# Designing a minibinder against the exposed strand of RecX

This site on the regulatory protein RecX from Haemophilus influenzae poses a mixed chemical problem. An exposed strand offers backbone groups for hydrogen bonding, while the neighbouring helices present hydrophobic side chains among charged and polar ones. A binder has to complement both surfaces with one fold.

Target sequence: MSSLAFNYIVNLLSRREYSEFELRNKMQEKNFSEEEIDDALSLCQAKNWQSDRRFSENYLNSRSQKGCGVGRIRQELRQLKGVSSDIIDEVLMESEIDWYEMAENLLRKKFPNYNEQQTSKMKQKIWQYMLSHGFRSDEFADLIGQNQSEWD

Starting minibinder, 87 residues: SILEELKRQLKELKKKYENKPDEFRKELNKFLDEFKKKYGKEADFEILKPFEVIDDDGNIIFEVALLMSNGNWLILKFKFLPPELRQ

Predicted structure:
């Protein structure tokens, strides 16, 4: 095992949590071989110094506090951070985040008068804003009008 | 009514693209744009941009939100099975 590869990854992990995908990319940029990368990552994972689950738990908590809904966080973990869907599902299932409360907090912060009478134009603006932040309609729709759903 | 015609045409669109959510997405957006051009000034509701989500079981859910004249929402939902069950 290359001590240079191991020292590099340990230095990164001393600063913050990383996903495995992020570390592989950084090590590939430094021209370490796939064998060197695999060996260094396996050792860090055996020592529990790197964990996609722990990374995902921290990411979920940080992003939700910044007003991101579950849909956007799931997409970011999968597509930007390379975390497996199984880990994402487990982290979300075990999470105690109240997404309805998070939606209301974002609404209150961004649209402080949301619970007062709103124009049709303002209601549409709020609706699109909340969806673009990854919230589901059932998490916020009742805050800006009564809602009914019809399945087809 | 215009609302019932919208629902009827959306049902037919879903049936046409059963198990083809990527094609449904494209055709849904095209259909809603054309429907708004034809009926938008006469309808007593607003049609918002459709949105899709993944539910807890992995299904793709398309939502067409209608803002009714009384200020309430009607949300039309269309479910597509998880990718492993689609052909």
């Amino acid at each position: 095992m290359s001590s240079l590869a191991f020292n590099y990854i340990v230095n990164l992990l001393s600063r913050r949590e990383y996903s495995e995908f992020e570390l592989r990319n950084k090590m590939q940029e430094k021209n370490f071989s796939e064998e060197e990368i695999d060996d260094a990552l396996s050792l860090c994972q055996a020592k529990n110094w790197q964990s996609d689950r722990r990374f995902s738990e921290n990411y979920l908590n940080s992003r939700s506090q910044k007003g991101c809904g579950v849909g956007r966080i799931r997409q970011e973990l999968r597509q930007l951070k390379g975390v497996s869907s199984d880990i994402i599902d487990e982290v979300l299932m075990e999470s105690e985040i109240d997404w309805y409360e998070m939606a209301e907090n974002l609404l209150r912060k961004k649209f402080p008068n949301y619970n007062e009478q709103q124009t049709s134009k303002m209601k549409q603006k709020i609706w699109q804003y909340m969806l673009s932040h990854g919230f589901r309609s059932d998490e916020f729709a009742d805050l800006i009008g009564q809602n009914q759903s019809e399945w087809d | 009514s215009i609302l019932e015609e919208l629902k009827r045409q959306l049902k037919e669109l879903k049936k046409k693209y059963e198990n083809k959510p990527d094609e449904f997405r494209k055709e849904l957006n095209k259909f809603l744009d054309e429907f708004k051009k034809k009926y938008g000034k006469e309808a007593d509701f607003e049609i918002l941009k459709p949105f899709e989500v993944i539910d807890d079981d992995g299904n793709i859910i398309f939502e067409v939100a209608l803002l009714m004249s009384n200020g309430n929402w009607l949300i039309l939902k269309f479910k597509f099975l998880p990718p492993e069950l689609r052909q």

Every structure and every effect on binding here comes from computer prediction rather than measurement.

At the start, the binder's fourth strand pairs with the target backbone from Q146 to D152. Binder residues L48, A65, W73 and I75 surround target W127, while binder I61, K77 and K79 lie against target W151. Each trial makes one or two substitutions in the working design, meaning the best so far, and is compared with it.

## The fourth strand and the surface facing target W127

Trial 1 combines K79M with P83E and probably ranks worse, so neither is kept. Methionine rests against target W151 as lysine does, and binder position 83 is in a loop with no steady target contact either way. Binder D56 gains a salt bridge to target R74, while binder E46 loses target Q124. These contacts offer no clear explanation.

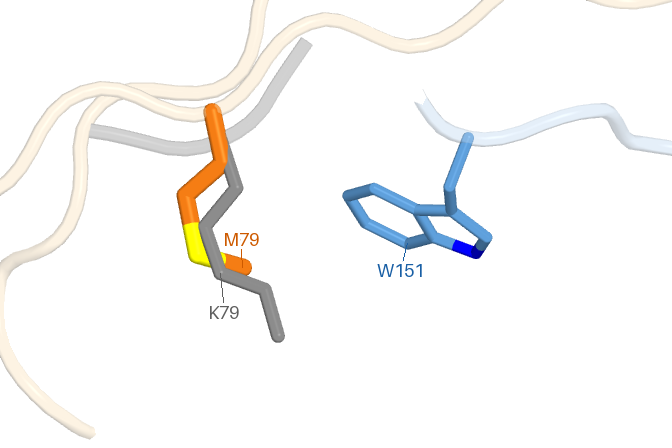
K79M beside target W151, with the old side chain in gray, the new one in orange and target residues in blue. These views use one predicted model apiece and draw its polar contacts as dashes; the text goes by what most predictions agree on, which may be fewer bonds.

Trial 2, A65G, is predicted to diminish binding greatly. The alanine, on the third strand, sits against target W127, and with glycine the binder cannot be placed reliably. Removing the methyl group plausibly leaves a gap beside the indole ring, and glycine's flexibility may also destabilize the strand.

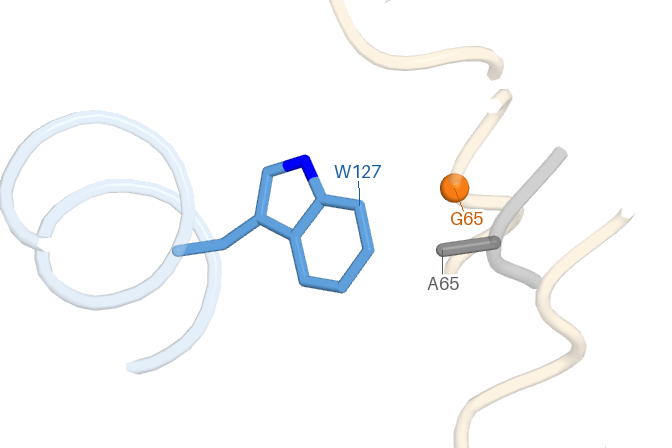
A65G and target W127.

In trial 3, L74Q and F78H together rank worse. On the fourth strand, leucine lies against target Q148 and E150, which glutamine only grazes. Histidine keeps the phenylalanine's contact with target D152 and adds a hydrogen bond. Other contacts shift both ways, with binder K14 gaining a salt bridge to D152 and binder W73 and I75 losing target N147. The new polar contacts may not repay the lost hydrophobic packing, though neither substitution can be singled out.

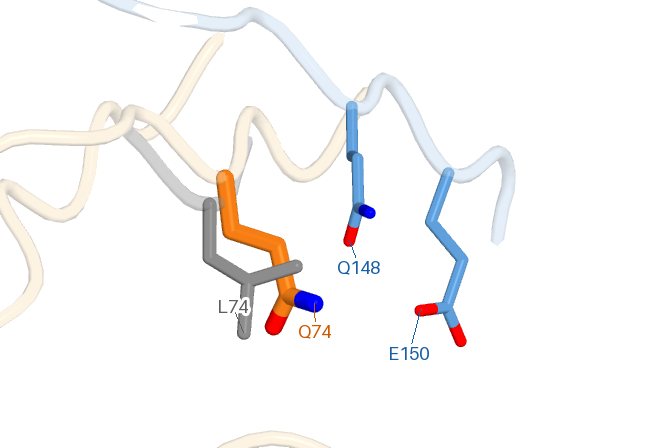
L74Q alongside target Q148 and E150.

Trial 4 introduces A65P and F78Y, and predicted binding is far weaker. The original residues touch target W127 and D152, respectively, but the variant has no dependable bound arrangement. Proline is a reasonable suspect because it lacks a backbone NH and fits poorly within a sheet, although the tyrosine could contribute.

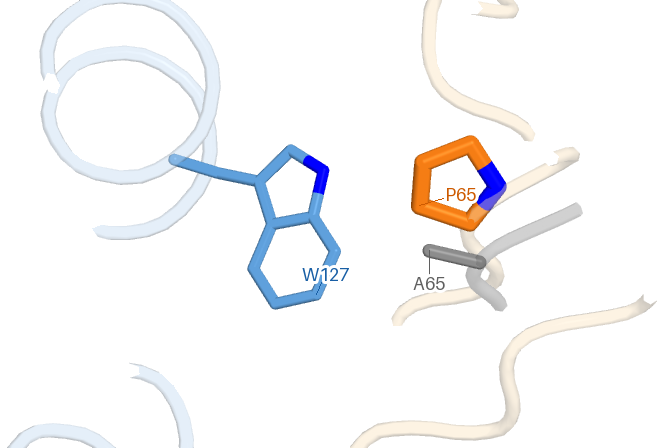
A65P next to target W127.

## The sheet opposite target L131 and S137

Trial 5 makes the single substitution E63Q, which ranks far worse. The third-strand glutamate hydrogen-bonds to target S137, and with glutamine the binder's position becomes uncertain. Glutamine is nearly the same size and can still form hydrogen bonds, which suggests that the charged carboxylate itself matters.

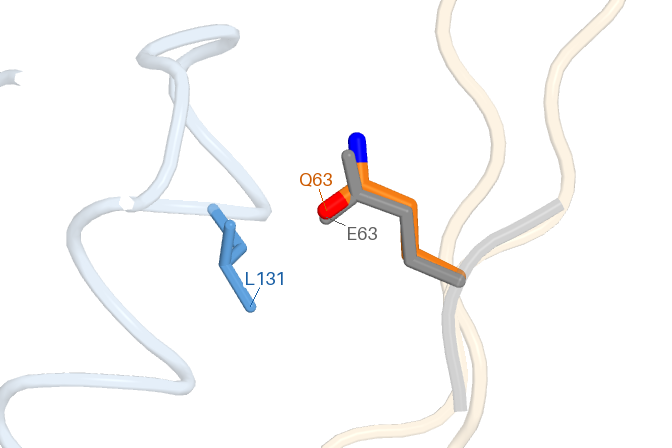
E63Q with target L131, showing the old binder superimposed on the new pose.

Trial 6, E63T with F78Y, is predicted to be strongly deleterious. No convincing complex emerges, so the former contacts with target S137 and D152 cannot be followed. Threonine is shorter than glutamate and uncharged, consistent with a need for the carboxylate. F78Y is again paired with a change at a sensitive position, so its own effect is unknown.

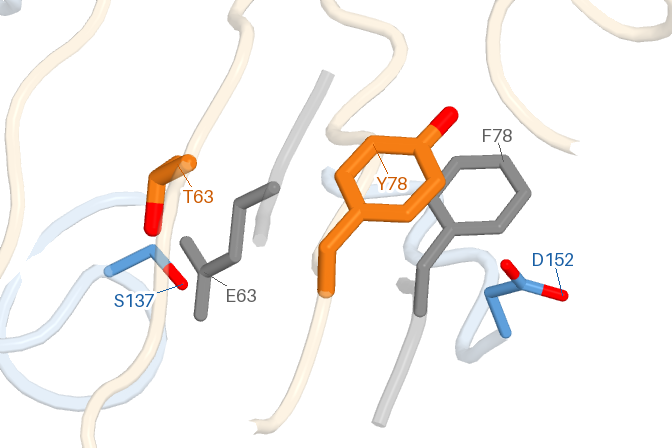
E63T and F78Y with target S137 and D152.

Trial 7 combines F51N and I75V and is predicted to boost binding. On the second strand, asparagine touches target L131 as phenylalanine does. Valine retains the isoleucine's contact with target W127 and its backbone bonds to Q148 and E150, although binder positions 73 and 75 both lose target N147. Binder I54 gains a backbone hydrogen bond to target R136, and binder K77 gains a salt bridge to target D138. Smaller side chains may let the sheet settle differently, but the credit belongs to the pair. Both enter the working design.

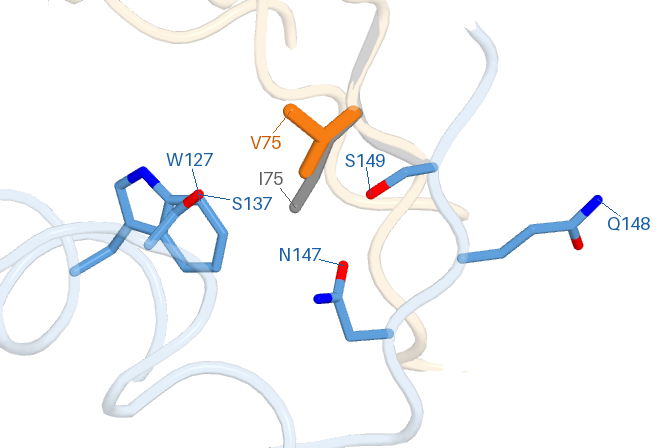
I75V among target W127, S137, N147, Q148 and S149.

## The margins near target W151 and R136

With K79P, trial 8 ranks slightly better, and the proline is carried forward. It lies against target W151 just as lysine does, so the contacts do not explain the gain. Proline rings often pack well on aromatic faces, and this position lies beyond the binder residues that pair with the target backbone, where a missing NH may cost little.

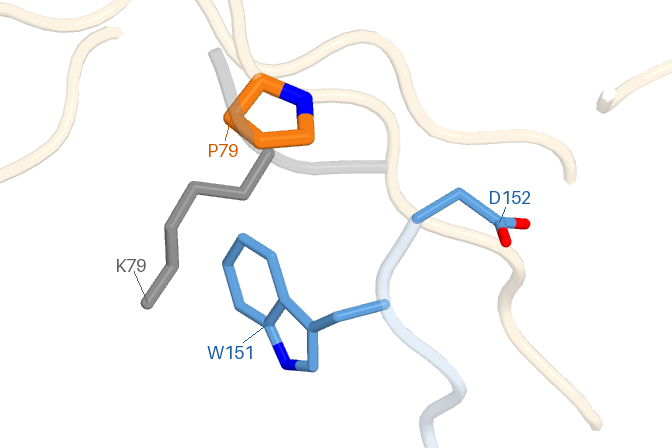
K79P beside target W151 and D152.

Trial 9, V53H, is predicted to be beneficial and joins the working design. The second-strand valine has no steady target contact, whereas histidine reaches target R136. A flat imidazole ring can lie against an arginine side chain while tolerating a polar environment, so this added contact is a plausible source of the gain.

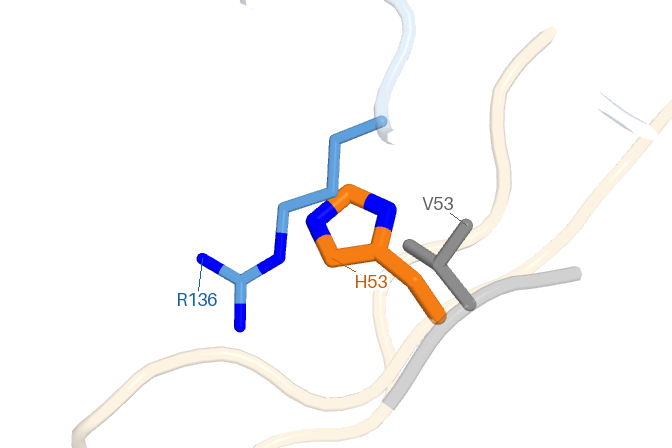
V53H and target R136.

## Packing around the target's tryptophans

Trial 10 tests W73F, which is predicted to be neutral, so tryptophan stays. Phenylalanine preserves the packing against target K123, W127, I144 and G145, along with the backbone pairing to Q146 and Q148. The hydrogen bond to the target I144 backbone disappears, and binder E63 comes close to the like-charged target D138. Aromatic packing appears to matter more here than that hydrogen bond.

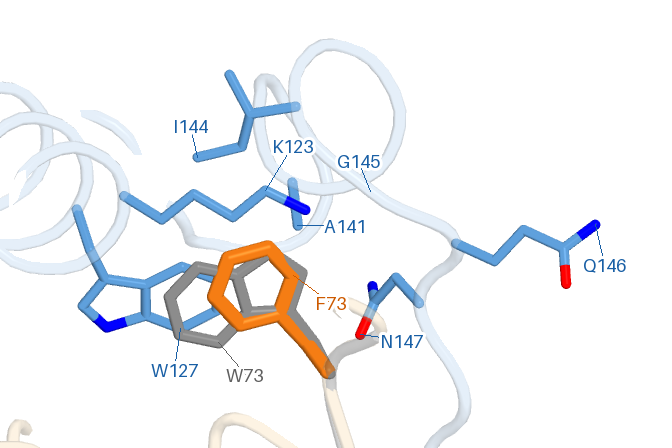
W73F among target K123, W127, A141 and I144 through N147.

In trial 11, I61Q makes predicted binding weaker. Glutamine still touches target W151 from the third strand, but binder P79 loses its contact with that ring and binder E46 loses target Q124. The branched, nonpolar isoleucine may be better at holding W151 where the proline can also meet it.

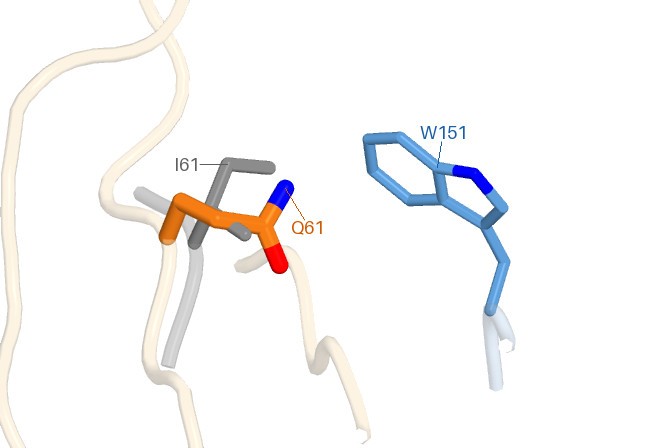
I61Q beside target W151.

Trial 12 pairs the reversion H53V with A65P and ranks far worse. Histidine and alanine contact target R136 and W127, respectively, whereas the variant cannot be positioned with confidence. The reversion undoes an earlier gain, and proline again accompanies a large loss, consistent with disruption of the third strand. Their shares cannot be separated.

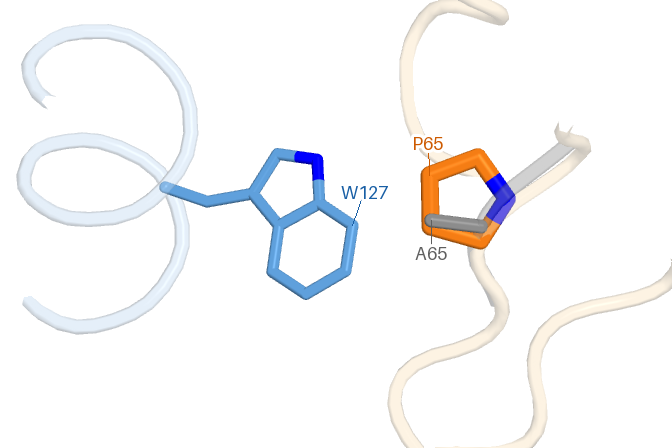
A65P facing target W127.

Trial 13, W73F plus P79M, is predicted to diminish binding. Phenylalanine again keeps the packing but loses the hydrogen bond to target I144, while methionine replaces proline against target W151. The salt bridge from binder K77 to target D138 disappears, as does the contact from binder E46 to target Q124. Since W73F alone is neutral in the same design, P79M is the likelier cause, either by itself or in combination.

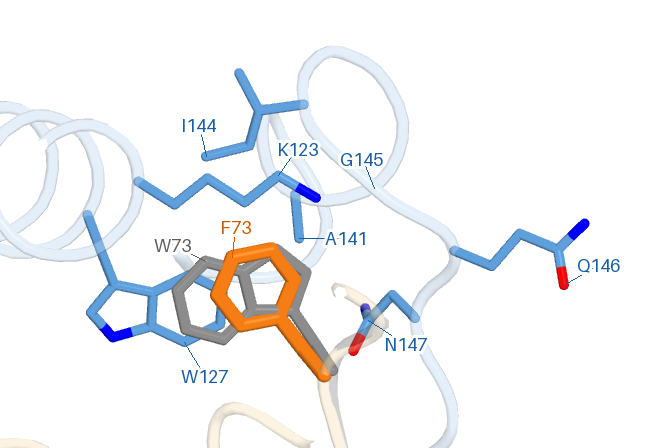
W73F with target K123, W127, A141 and the stretch from I144 to N147.

## The loop beside target R136

Trial 14 introduces D56E and leaves predicted binding about the same. In the working design, the loop aspartate only brushes target R136. The longer glutamate forms a salt bridge with it, while binder K11 loses target D152. These changes may offset each other, or the ion pair may gain little over contact with water. Aspartate stays.

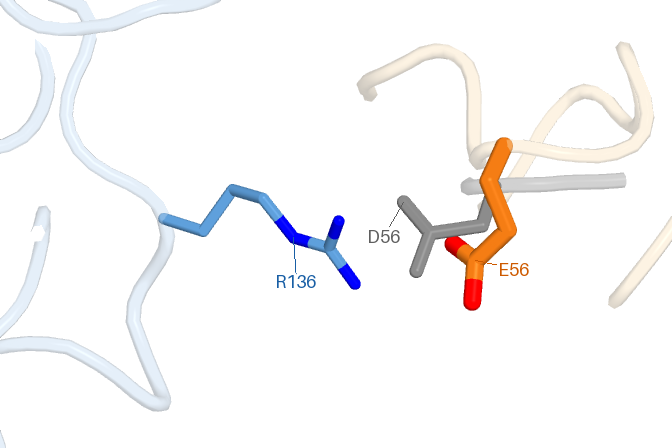
D56E next to target R136.

## The pocket between target K123, W127 and I144

W73L, in trial 15, ranks worse. Leucine keeps the backbone pairing but lies against target A141, I144 and N147, giving up K123, W127, G145 and the hydrogen bond to I144. Binder V75 also loses target W127, and binder N72 loses its hydrogen bond to target Q146, although binder K49 gains a backbone hydrogen bond to W127. The comparison with phenylalanine suggests that hydrophobicity alone is insufficient and that a broad ring spans this pocket better.

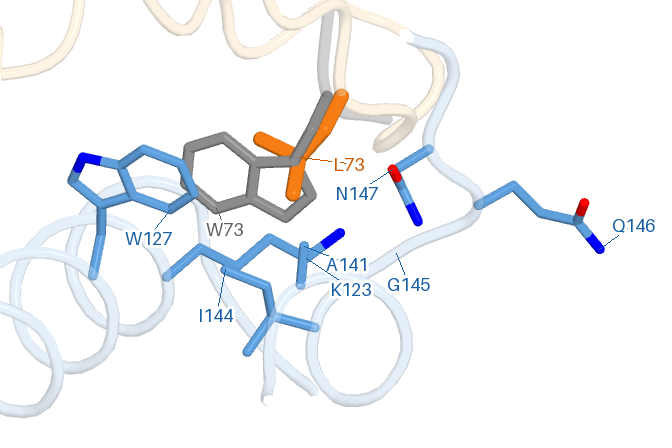
W73L among target K123, W127, A141 and I144 through N147.

Trial 16 combines A65Y and V75K, and predicted binding is much weaker. Both original side chains are small, nonpolar neighbours of target W127, and their replacements yield no trustworthy complex. Tyrosine may crowd the space, while lysine would bring a charge into a hydrophobic cluster. Either or both could be responsible.

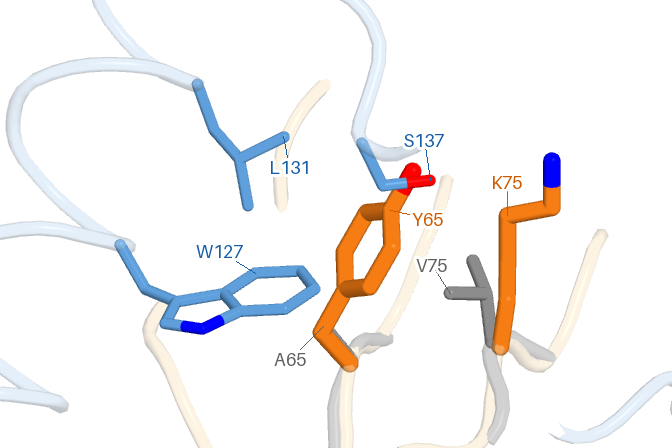
A65Y and V75K with target W127, L131 and S137, showing the old binder superimposed on the new pose.

Trial 17, I54D with W73D, is predicted to be highly deleterious. Binder position 54 trades packing against target R74 for a backbone hydrogen bond to target R136. Binder D73 keeps the strand pairing and forms a salt bridge with target K123, but the tryptophan's packing is gone, and binder N72 loses target Q146. An ion pair probably cannot replace a filled pocket, though I54D may share the blame.

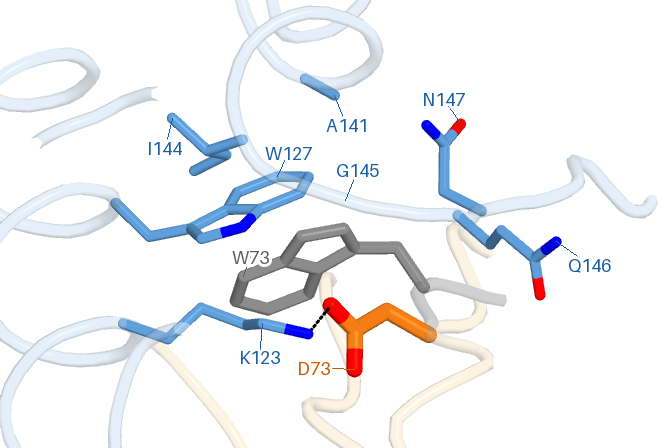
W73D with target K123, W127, A141 and I144 through N147.

## The binder helix beside target E150

Trial 18 makes the substitution K7Y and ranks worse, so lysine stays. From the binder's first helix, lysine forms a salt bridge with target E150, whereas tyrosine only skims E150, W151 and D152. Binder K11 also loses target D152, and binder L74 loses E150. A positive charge seems to suit this acidic end of the target better than an aromatic ring.

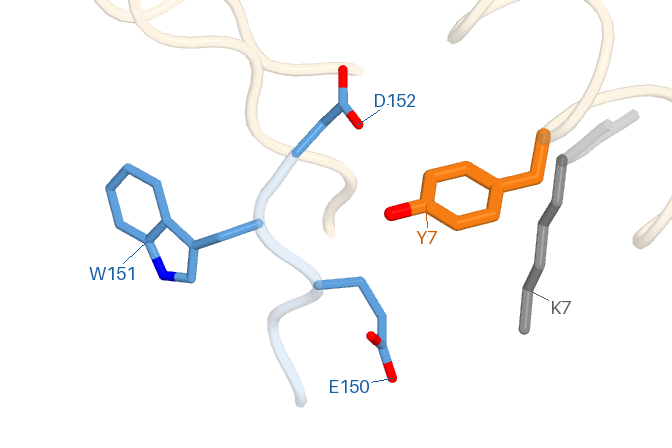
K7Y beside target E150, W151 and D152.

## What this target wants from a binder

The best design carries F51N, V53H, I75V and K79P. It ranks far better than the start, and its interface is predicted with confidence.

Final sequence: SILEELKRQLKELKKKYENKPDEFRKELNKFLDEFKKKYGKEADFEILKPNEHIDDDGNIIFEVALLMSNGNWLVLKFPFLPPELRQ

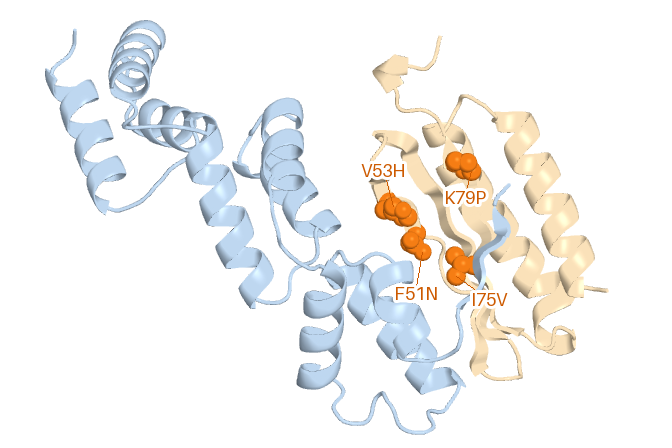
The whole final complex, with the target in pale blue, the binder in pale orange and side chains that differ from the start as orange spheres.

The predictions favor a binder that pairs with the target strand through the backbone of positions 73, 75 and 77 while packing closely around target W127. That packing calls for alanine at binder position 65, a compact hydrophobic residue at 75 and an aromatic ring at 73, where tryptophan and phenylalanine rank alike. Against target W151, the preferred binder residues are isoleucine at 61 and, by a small margin, proline at 79.

Around this core, the predictions favor specific polar partners: binder E63 for target S137, binder H53 for target R136 and binder K7 for target E150. Binder N51 and V75 are supported only as a pair, which comes with a salt bridge from binder K77 to target D138.

The clearest things to avoid in the binder are glycine at 65, loss of the carboxylate at 63, leucine at 73, glutamine at 61 and tyrosine at 7. Proline or tyrosine at 65, aspartate at 73 and lysine at 75 also look unfavorable, though each appears only alongside another substitution. An extra salt bridge or hydrogen bond does not guarantee stronger predicted binding, especially when packing is lost with it.